The starting design is a 75-residue minibinder against KefF, the ancillary protein of a glutathione-regulated potassium-efflux system, from Meiothermus luteus.

Target sequence: MQGVEGEIEKVRRADLLLFLFPIWWYGMPAIMKGWIDRVFAYGFAYDEAHSFEHGLFRGKQALLCLTTGTRAAYYQEAPERDLLRVLEPIHYGVFAYCGMEVLPPFIAYGPAEMSEAERRETLGAFRGYLQRLAELKPLRFSHSSL

Starting design: EEFEVEIEEEEVDADLDEAVDFIFELFVDLLFFFADRDDDDDGAFVVIAIIPMDKNDDDDSPKFKIYVHIYRYSS

Predicted starting complex, target first:
Amino acid sequence: MQGVEGEIEKVRRADLLLFLFPIWWYGMPAIMKGWIDRVFAYGFAYDEAHSFEHGLFRGKQALLCLTTGTRAAYYQEAPERDLLRVLEPIHYGVFAYCGMEVLPPFIAYGPAEMSEAERRETLGAFRGYLQRLAELKPLRFSHSSL
Amino acid sequence: EEFEVEIEEEEVDADLDEAVDFIFELFVDLLFFFADRDDDDDGAFVVIAIIPMDKNDDDDSPKFKIYVHIYRYSS
């Protein structure tokens, strides 16, 4: 069984990290947060001299693929619900901080509320998304606007 | 009943189409968790896929080594 050091070595060699999860409480599930806390270690993912464009994960990409508990309209009803804003602590605070390029997330809204046809469409879109990863434009961040 | 976290680790050698298919099937499992969940089935899960680039110079087809960690909550 590999420990944290085994995970670190896999991440060191990685070009892409992909996370599939249900968003809970506007964030990642606890087990995913725990993995990041232990694996994105000081001196490996970042240090005092290496963050953002000089981060130790420069050259790596990150992609979130997630589901929500309800339909997209809910997340459009207030700026506090905008999922790109909600995900900023992860996209910017974790991935960009460590120097990673952050690909636009794939979001399946309310899969429990989807019809069978909607699920087929969503799965087709996801497959296409994965096939076109190299063509996606990374998210842009500005230190002055935060 | 108490929550347990089950961890599965898999290593898959794949070309692009195989990698896409493998990740697609994991996302299918995530989507169906909320639609078809039985009381005795696994709860929500998280997948962490770690994808290094294969450096084989003699092969024009890109190859991927995919390390997958699947975390499930179960009763």

All structures here are computed, and the effect of each swap is inferred from them rather than measured. The binder's second strand pairs with the target's strand along D15 to L20. Its helix lies across a mostly hydrophobic target surface that includes L20, F106, L123, F126 and L130, and its third strand reaches target E7, K10, W24 and I31. This is the first working design, and each mutant is built on the working design of the moment.

The first mutant is D21Q+I48Y. Binder D21 forms a salt bridge with target R127, and I48 rests against target F19 and W35. Once both swaps are made, the predicted interaction is undermined. Q21 holds R127 by a neutral hydrogen bond, Y48 keeps both aromatic partners and hydrogen-bonds to W35, and binder V47 loses its packing with target L20. Either the lost charge pair or the bulkier ring could be responsible.

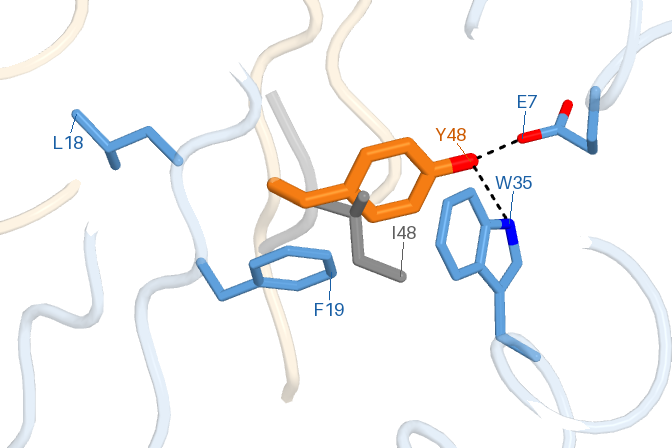
I48Y beside target F19 and W35, with the old side chain gray, the new one orange and target residues blue. These views use one predicted model apiece and draw its polar contacts as dashes; only those that persist from model to model count as bonds in the text.

In A35V+I48V, binder A35 starts out grazing target R119, while I48 lies against target F19 and W35. The binding call is for a weaker complex, as modelled. V35 reaches target P111 and R119, and V48 keeps the same partners. Valine may fill that aromatic site less well, though the cost could also come from position 35.

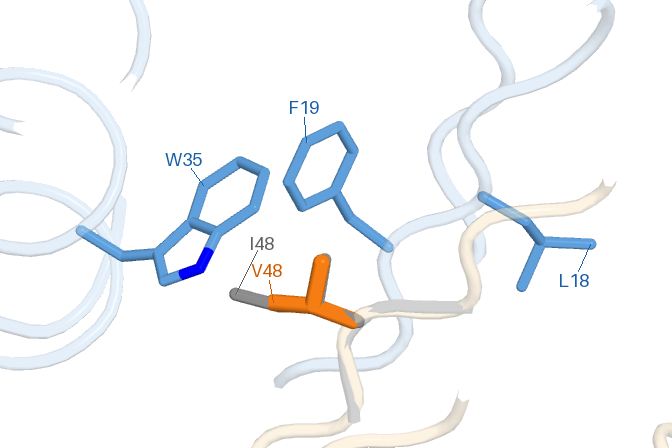
I48V with target L18, F19 and W35.

V47M+A49N alters two residues that pair with the target backbone, V47 with L20 and A49 with L18. Versus the working design, this mutant is predicted to bind about equally well. The pose shifts, however: M47 now meets target K10, L17, F19 and W35, while N49 touches target A14 and hydrogen-bonds to the backbone of K10. Binder F45 gains hydrophobic contacts as L30, A44 and V46 lose some, so one arrangement seems to be traded for a comparable one. The mutant is not kept.

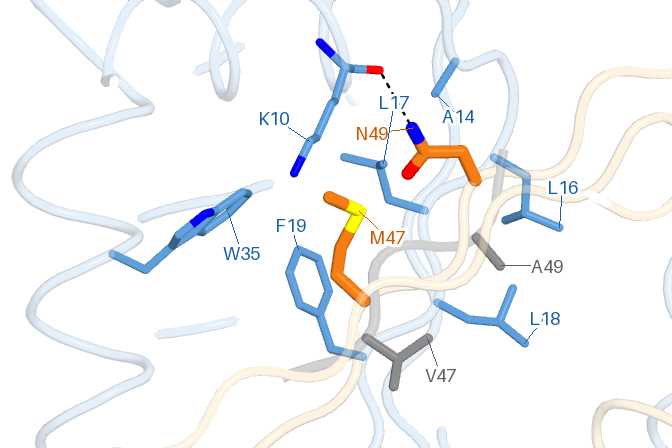
V47M+A49N near target K10, A14, L17, F19 and W35, with the old binder laid onto the new pose.

P52H replaces a proline that only brushes target R13, A14 and D15. The mutant shows a large gain in predicted affinity. H52 lies against R13 and hydrogen-bonds to both its backbone and D15, and binder A49 settles against target L18. Histidine offers polar groups to this polar patch, and removing proline may also let the strand pair more comfortably. P52H enters the working design.

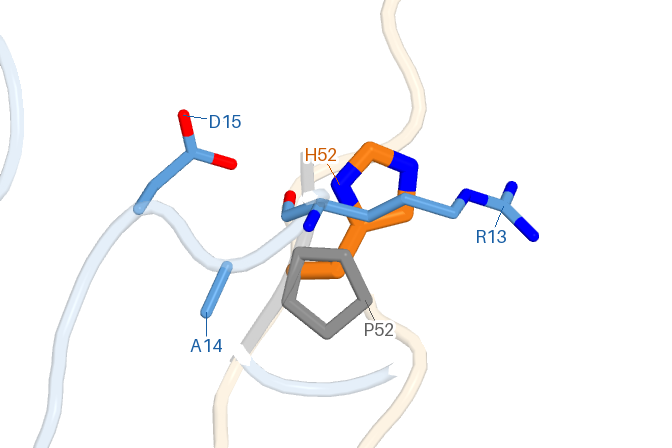
P52H with target R13, A14 and D15.

V20E+F24Y changes the helix, where V20 touches target L130 and Q131 and F24 touches target L123 and R127. Predicted engagement is essentially unchanged. E20 retains only Q131, Y24 keeps both partners, and binder F27 and L31 pick up target C65 and R119. These sites are probably exposed enough to accept polar groups. Neither swap is kept.

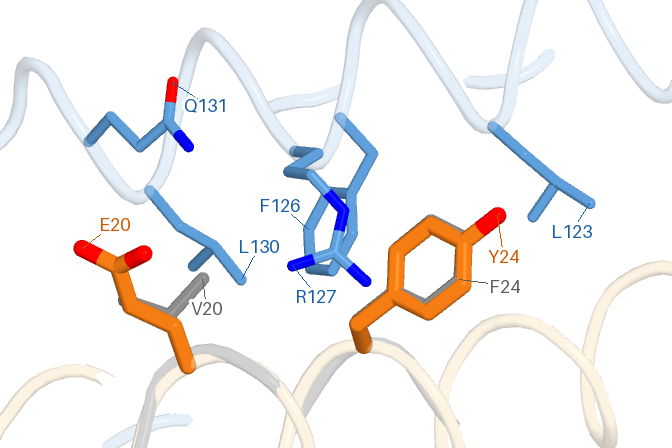
V20E+F24Y with target L123, R127, L130 and Q131.

F27H replaces a helix ring that sits among target F106, L123 and F126. With this swap, the modelled interaction is severely undermined. H27 contacts target L20 and F126 but no longer F106 or L123. A smaller, more polar ring is likely a poor filling for this hydrophobic pocket.

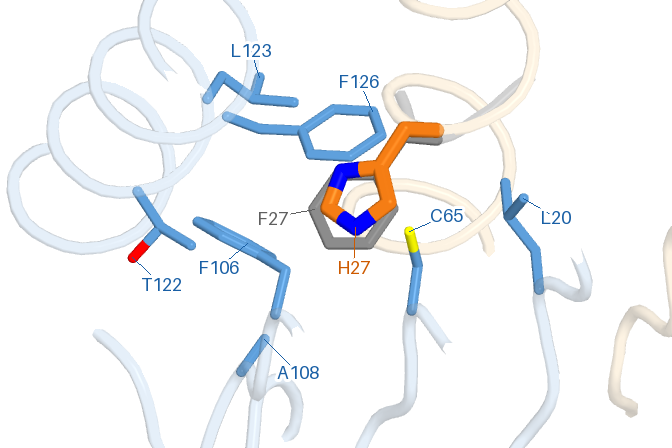
F27H among target L20, F106, L123 and F126.

In F45L+Y73V, binder F45 only skims target L20, F21 and P22, and Y73 leans on target I31. The computed call is no real change in binding. L45 is just as loosely engaged, and V73 has no lasting target contact. Neither aromatic ring appears to matter much in this pose, and the working design stands.

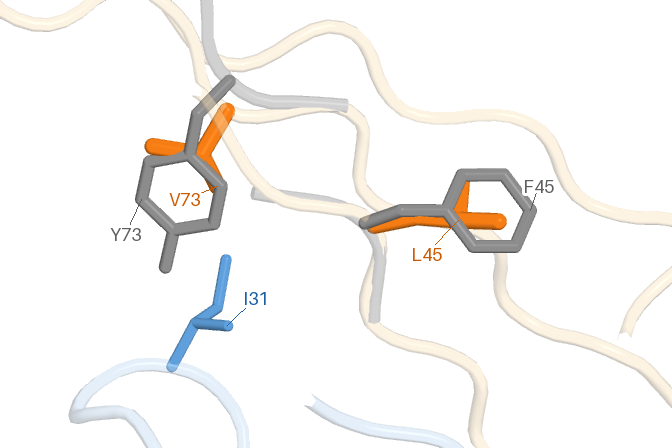
F45L+Y73V with target I31.

I48E puts an acid in place of the isoleucine against target F19 and W35. This mutant is expected to be a much weaker binder than the working design. E48 still meets both and adds target M32, but binder H52 loses its hydrogen bond to target D15. Burying a carboxylate among hydrophobic side chains is the likely cost, and an extra contact does not repay it.

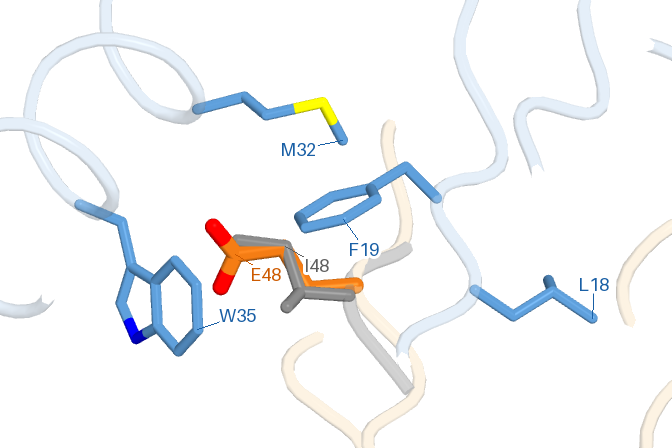
I48E with target F19, M32 and W35.

M53I changes a residue that hydrogen-bonds to target D15 through the backbone. Predicted affinity stays about level. I53 keeps that bond and adds some packing with D15. A backbone bond can survive a change of side chain, which probably explains the tolerance. M53 stays.

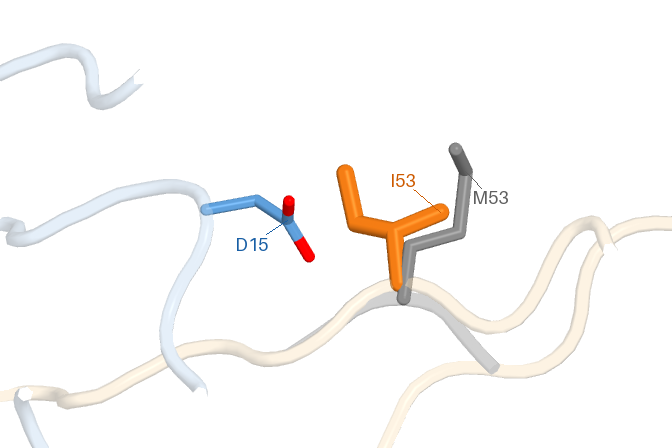
M53I beside target D15.

V20W+V47W enlarges two valines: V20 touches target L130 and Q131, and V47 both pairs with and rests against target L20. The outcome is a large loss in predicted engagement. W20 touches target L130 and L133 and hydrogen-bonds to the L130 backbone, while W47 keeps valine's contacts. Binder F27, V46 and A49 lose their packing with target L123, F21 and L18, respectively. The added bulk may unseat neighbouring residues, but the two tryptophans cannot be judged separately.

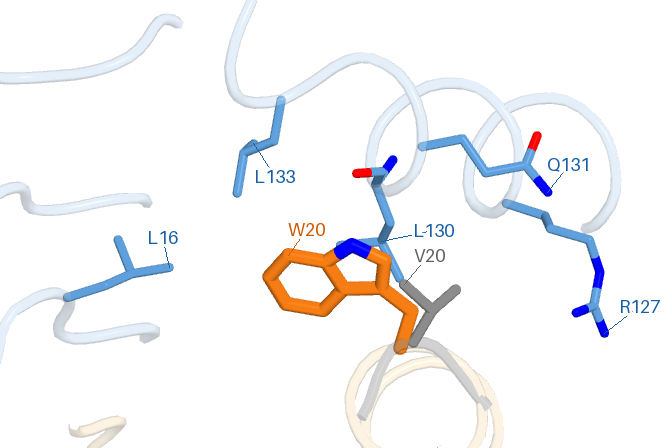
V20W with target L130, Q131 and L133.

I50R replaces a strand residue lying against target K10, V11, L17 and W35. Once it is made, the predicted interaction is largely preserved. R50 keeps those partners and forms a salt bridge with target E7, but also brings its charge close to K10. Arginine's aliphatic stem may stand in for isoleucine while attraction and repulsion roughly cancel. The swap is not carried forward.

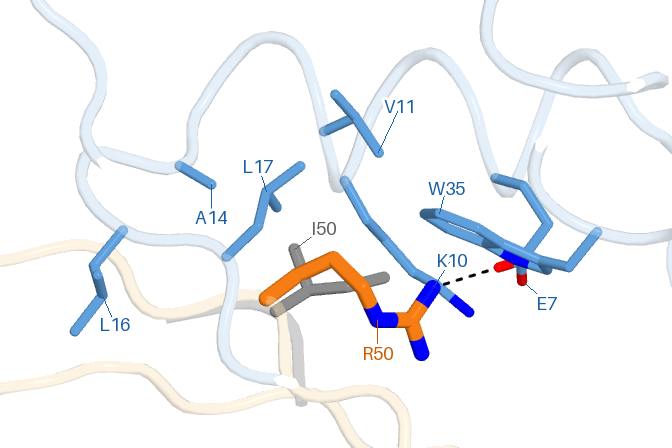
I50R with target E7, K10, V11, L17 and W35.

Y71F removes the hydroxyl from a third-strand ring that touches target I31. Modelled binding is about the same as for the working design. F71 still touches I31, although binder V46 no longer does. The hydroxyl appears dispensable, and with nothing gained, Y71 stays.

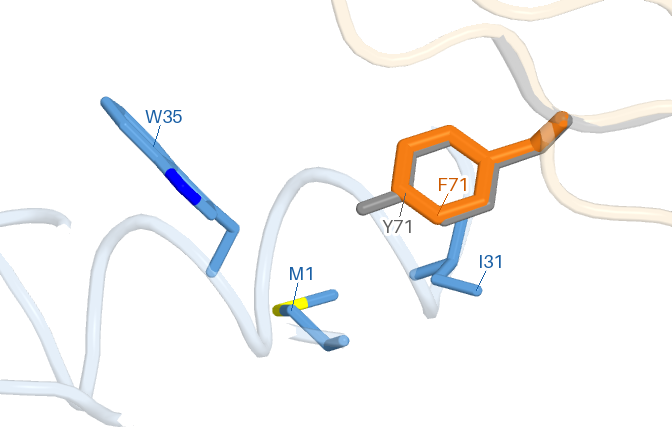
Y71F with target M1, I31 and W35.

L30A shortens a helix side chain that meets target L20 and T67. The mutant is predicted to be about as good a binder as the working design. A30 keeps L20 and gives up T67, so that extra reach seems to contribute little. L30 is retained.

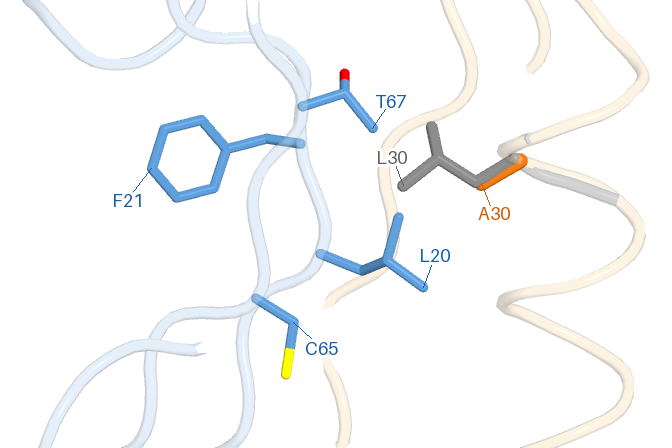
L30A with target L20, F21, C65 and T67.

In F27L+A49G, binder F27 starts among target F106, L123 and F126, and A49 pairs with and touches target L18. Predicted affinity falls sharply. L27 contacts only target L20 and F126, just as histidine did, and G49 keeps the backbone bond but loses the side-chain contact. Underfilling the pocket is a plausible cause, though a flexible glycine in the paired strand may also hurt.

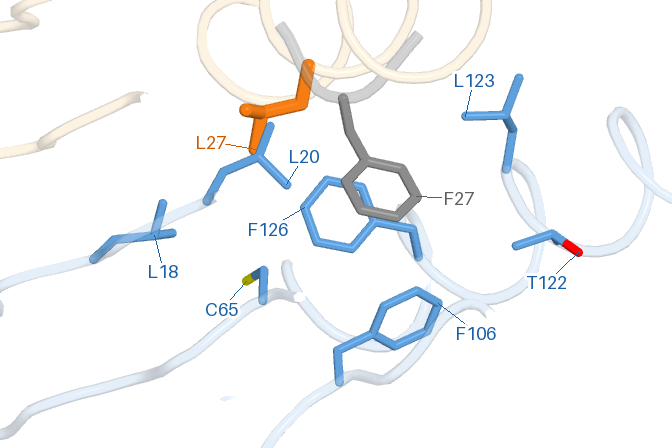
F27L among target L20, F106, L123 and F126.

V28R+F34E places two charges on the helix, where V28 touches target L123 and F34 touches target P22 and P111. The predicted outcome is an improvement in engagement. R28 keeps L123, and E34 keeps both prolines and adds target T67. Binder F27 gives up L123 and gains target C65 and A108, and L30 gains target F21. Neither new residue forms a salt bridge with the target, so the benefit may come from a better-seated helix, and it cannot be assigned to either swap. Both join P52H in the working design.

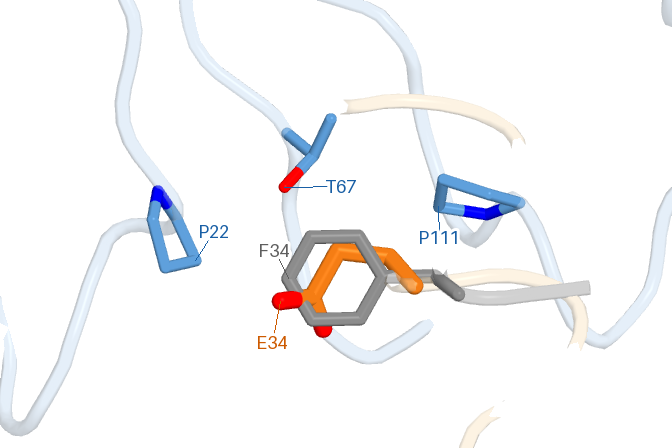
F34E with target P22, T67 and P111.

In E9R+F27Y, binder E9 has no persistent target contact, and F27 is now enclosed by target L20, C65, F106, A108 and F126. With both swaps, the modelled interaction is roughly preserved. R9 touches target M1. Y27 keeps the pocket contacts, adds target L66 and hydrogen-bonds to the backbones of L66 and A108. The full-sized ring likely maintains the fit, with the backbone satisfying its buried hydroxyl. Neither swap is adopted.

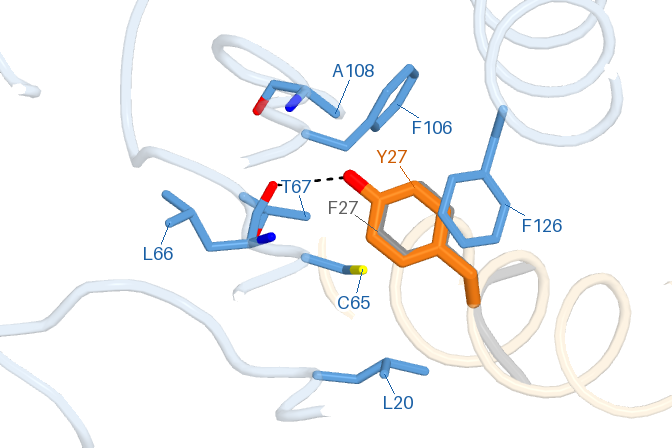
F27Y with target L20, C65, L66, F106, A108 and F126.

E34K+A49S reverses a charge lying against target P22, T67 and P111 and adds a hydroxyl next to target L18. The computed call is weaker binding than the working design. K34 makes no stable target contact, and binder L31 and A35 let go of target M114 and P111, while S49 keeps alanine's contacts. This suggests a loosened helix end, although a polar serine beside leucine could share the blame.

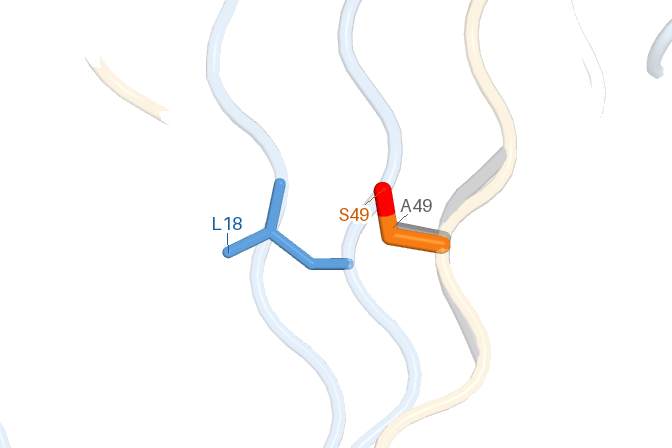
A49S beside target L18.

In R37K+V47E, loop residue R37 lightly touches target W24, and V47 pairs with and lies against target L20. This mutant is predicted to bind far more weakly than the working design. K37 has no regular target contact. E47 keeps valine's contacts, but further along the strand A49 loses its packing with target L18 and H52 its bond to target D15. A charge against a leucine is the likelier culprit, though it is not tested alone.

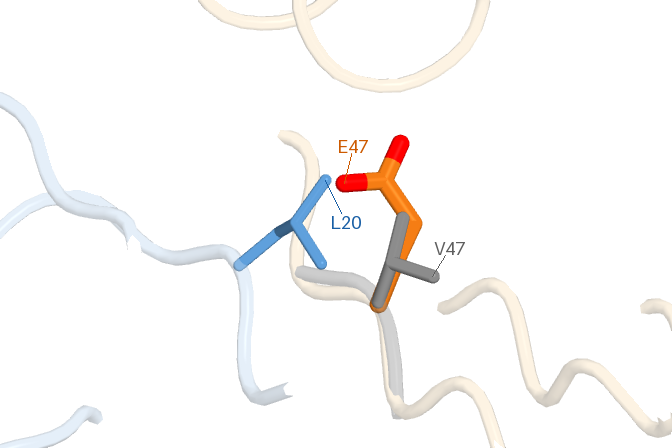
V47E beside target L20.

D54E+K55V changes two binder residues where the second strand runs into a loop, neither in sustained contact with the target. Predicted affinity is about unchanged. E54 and V55 also stay clear, consistent with positions outside the interface, and the swaps are not kept.

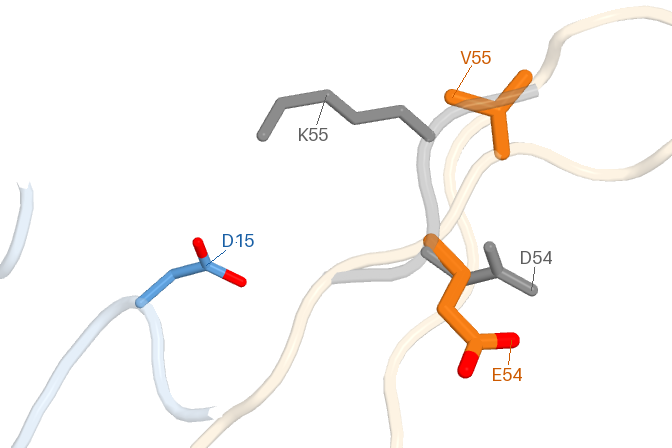
D54E+K55V near target D15.

The best design overall is P52H+V28R+F34E. It is predicted to bind far better than the start, and its modelled interface is a confident one.

Final design: EEFEVEIEEEEVDADLDEAVDFIFELFRDLLFFEADRDDDDDGAFVVIAIIHMDKNDDDDSPKFKIYVHIYRYSS

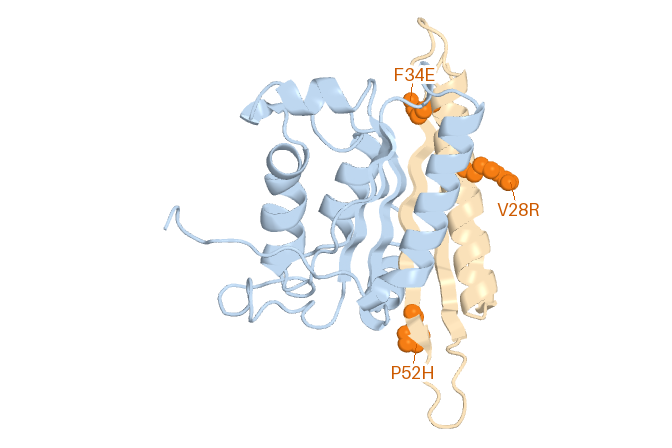
The final complex, with the target pale blue, the binder pale orange and the side chains that differ from the start as orange spheres.

The predictions favor a binder that pairs a strand with target D15 to L20 and lays a helix over the adjoining hydrophobic surface. On the strand, they favor modest hydrophobic side chains: V47 against target L20, I48 against F19 and W35, and A49 against L18. Binder position 50 accepts isoleucine or arginine. Histidine at 52, hydrogen-bonding to target R13 and D15, gives the clearest predicted gain from a single swap.

On the helix, they favor a full-sized aromatic ring at 27, phenylalanine or tyrosine, in the pocket formed by target L20, C65, F106, A108 and F126. Binder I23, F24 and L31 supply the surrounding packing and D21 pairs with target R127, though none is tested alone. R28 and E34 are favored as a pair. Binder positions 30, 45, 53 to 55, 71 and 73 tolerate the swaps tried.

The predictions argue most directly against histidine at 27 and an acid at 48. With less certainty, since these come in pairs, they also disfavor leucine at 27, tryptophan at 20, lysine at 34, tryptophan or glutamate at 47, tyrosine or valine at 48, and glycine or serine at 49.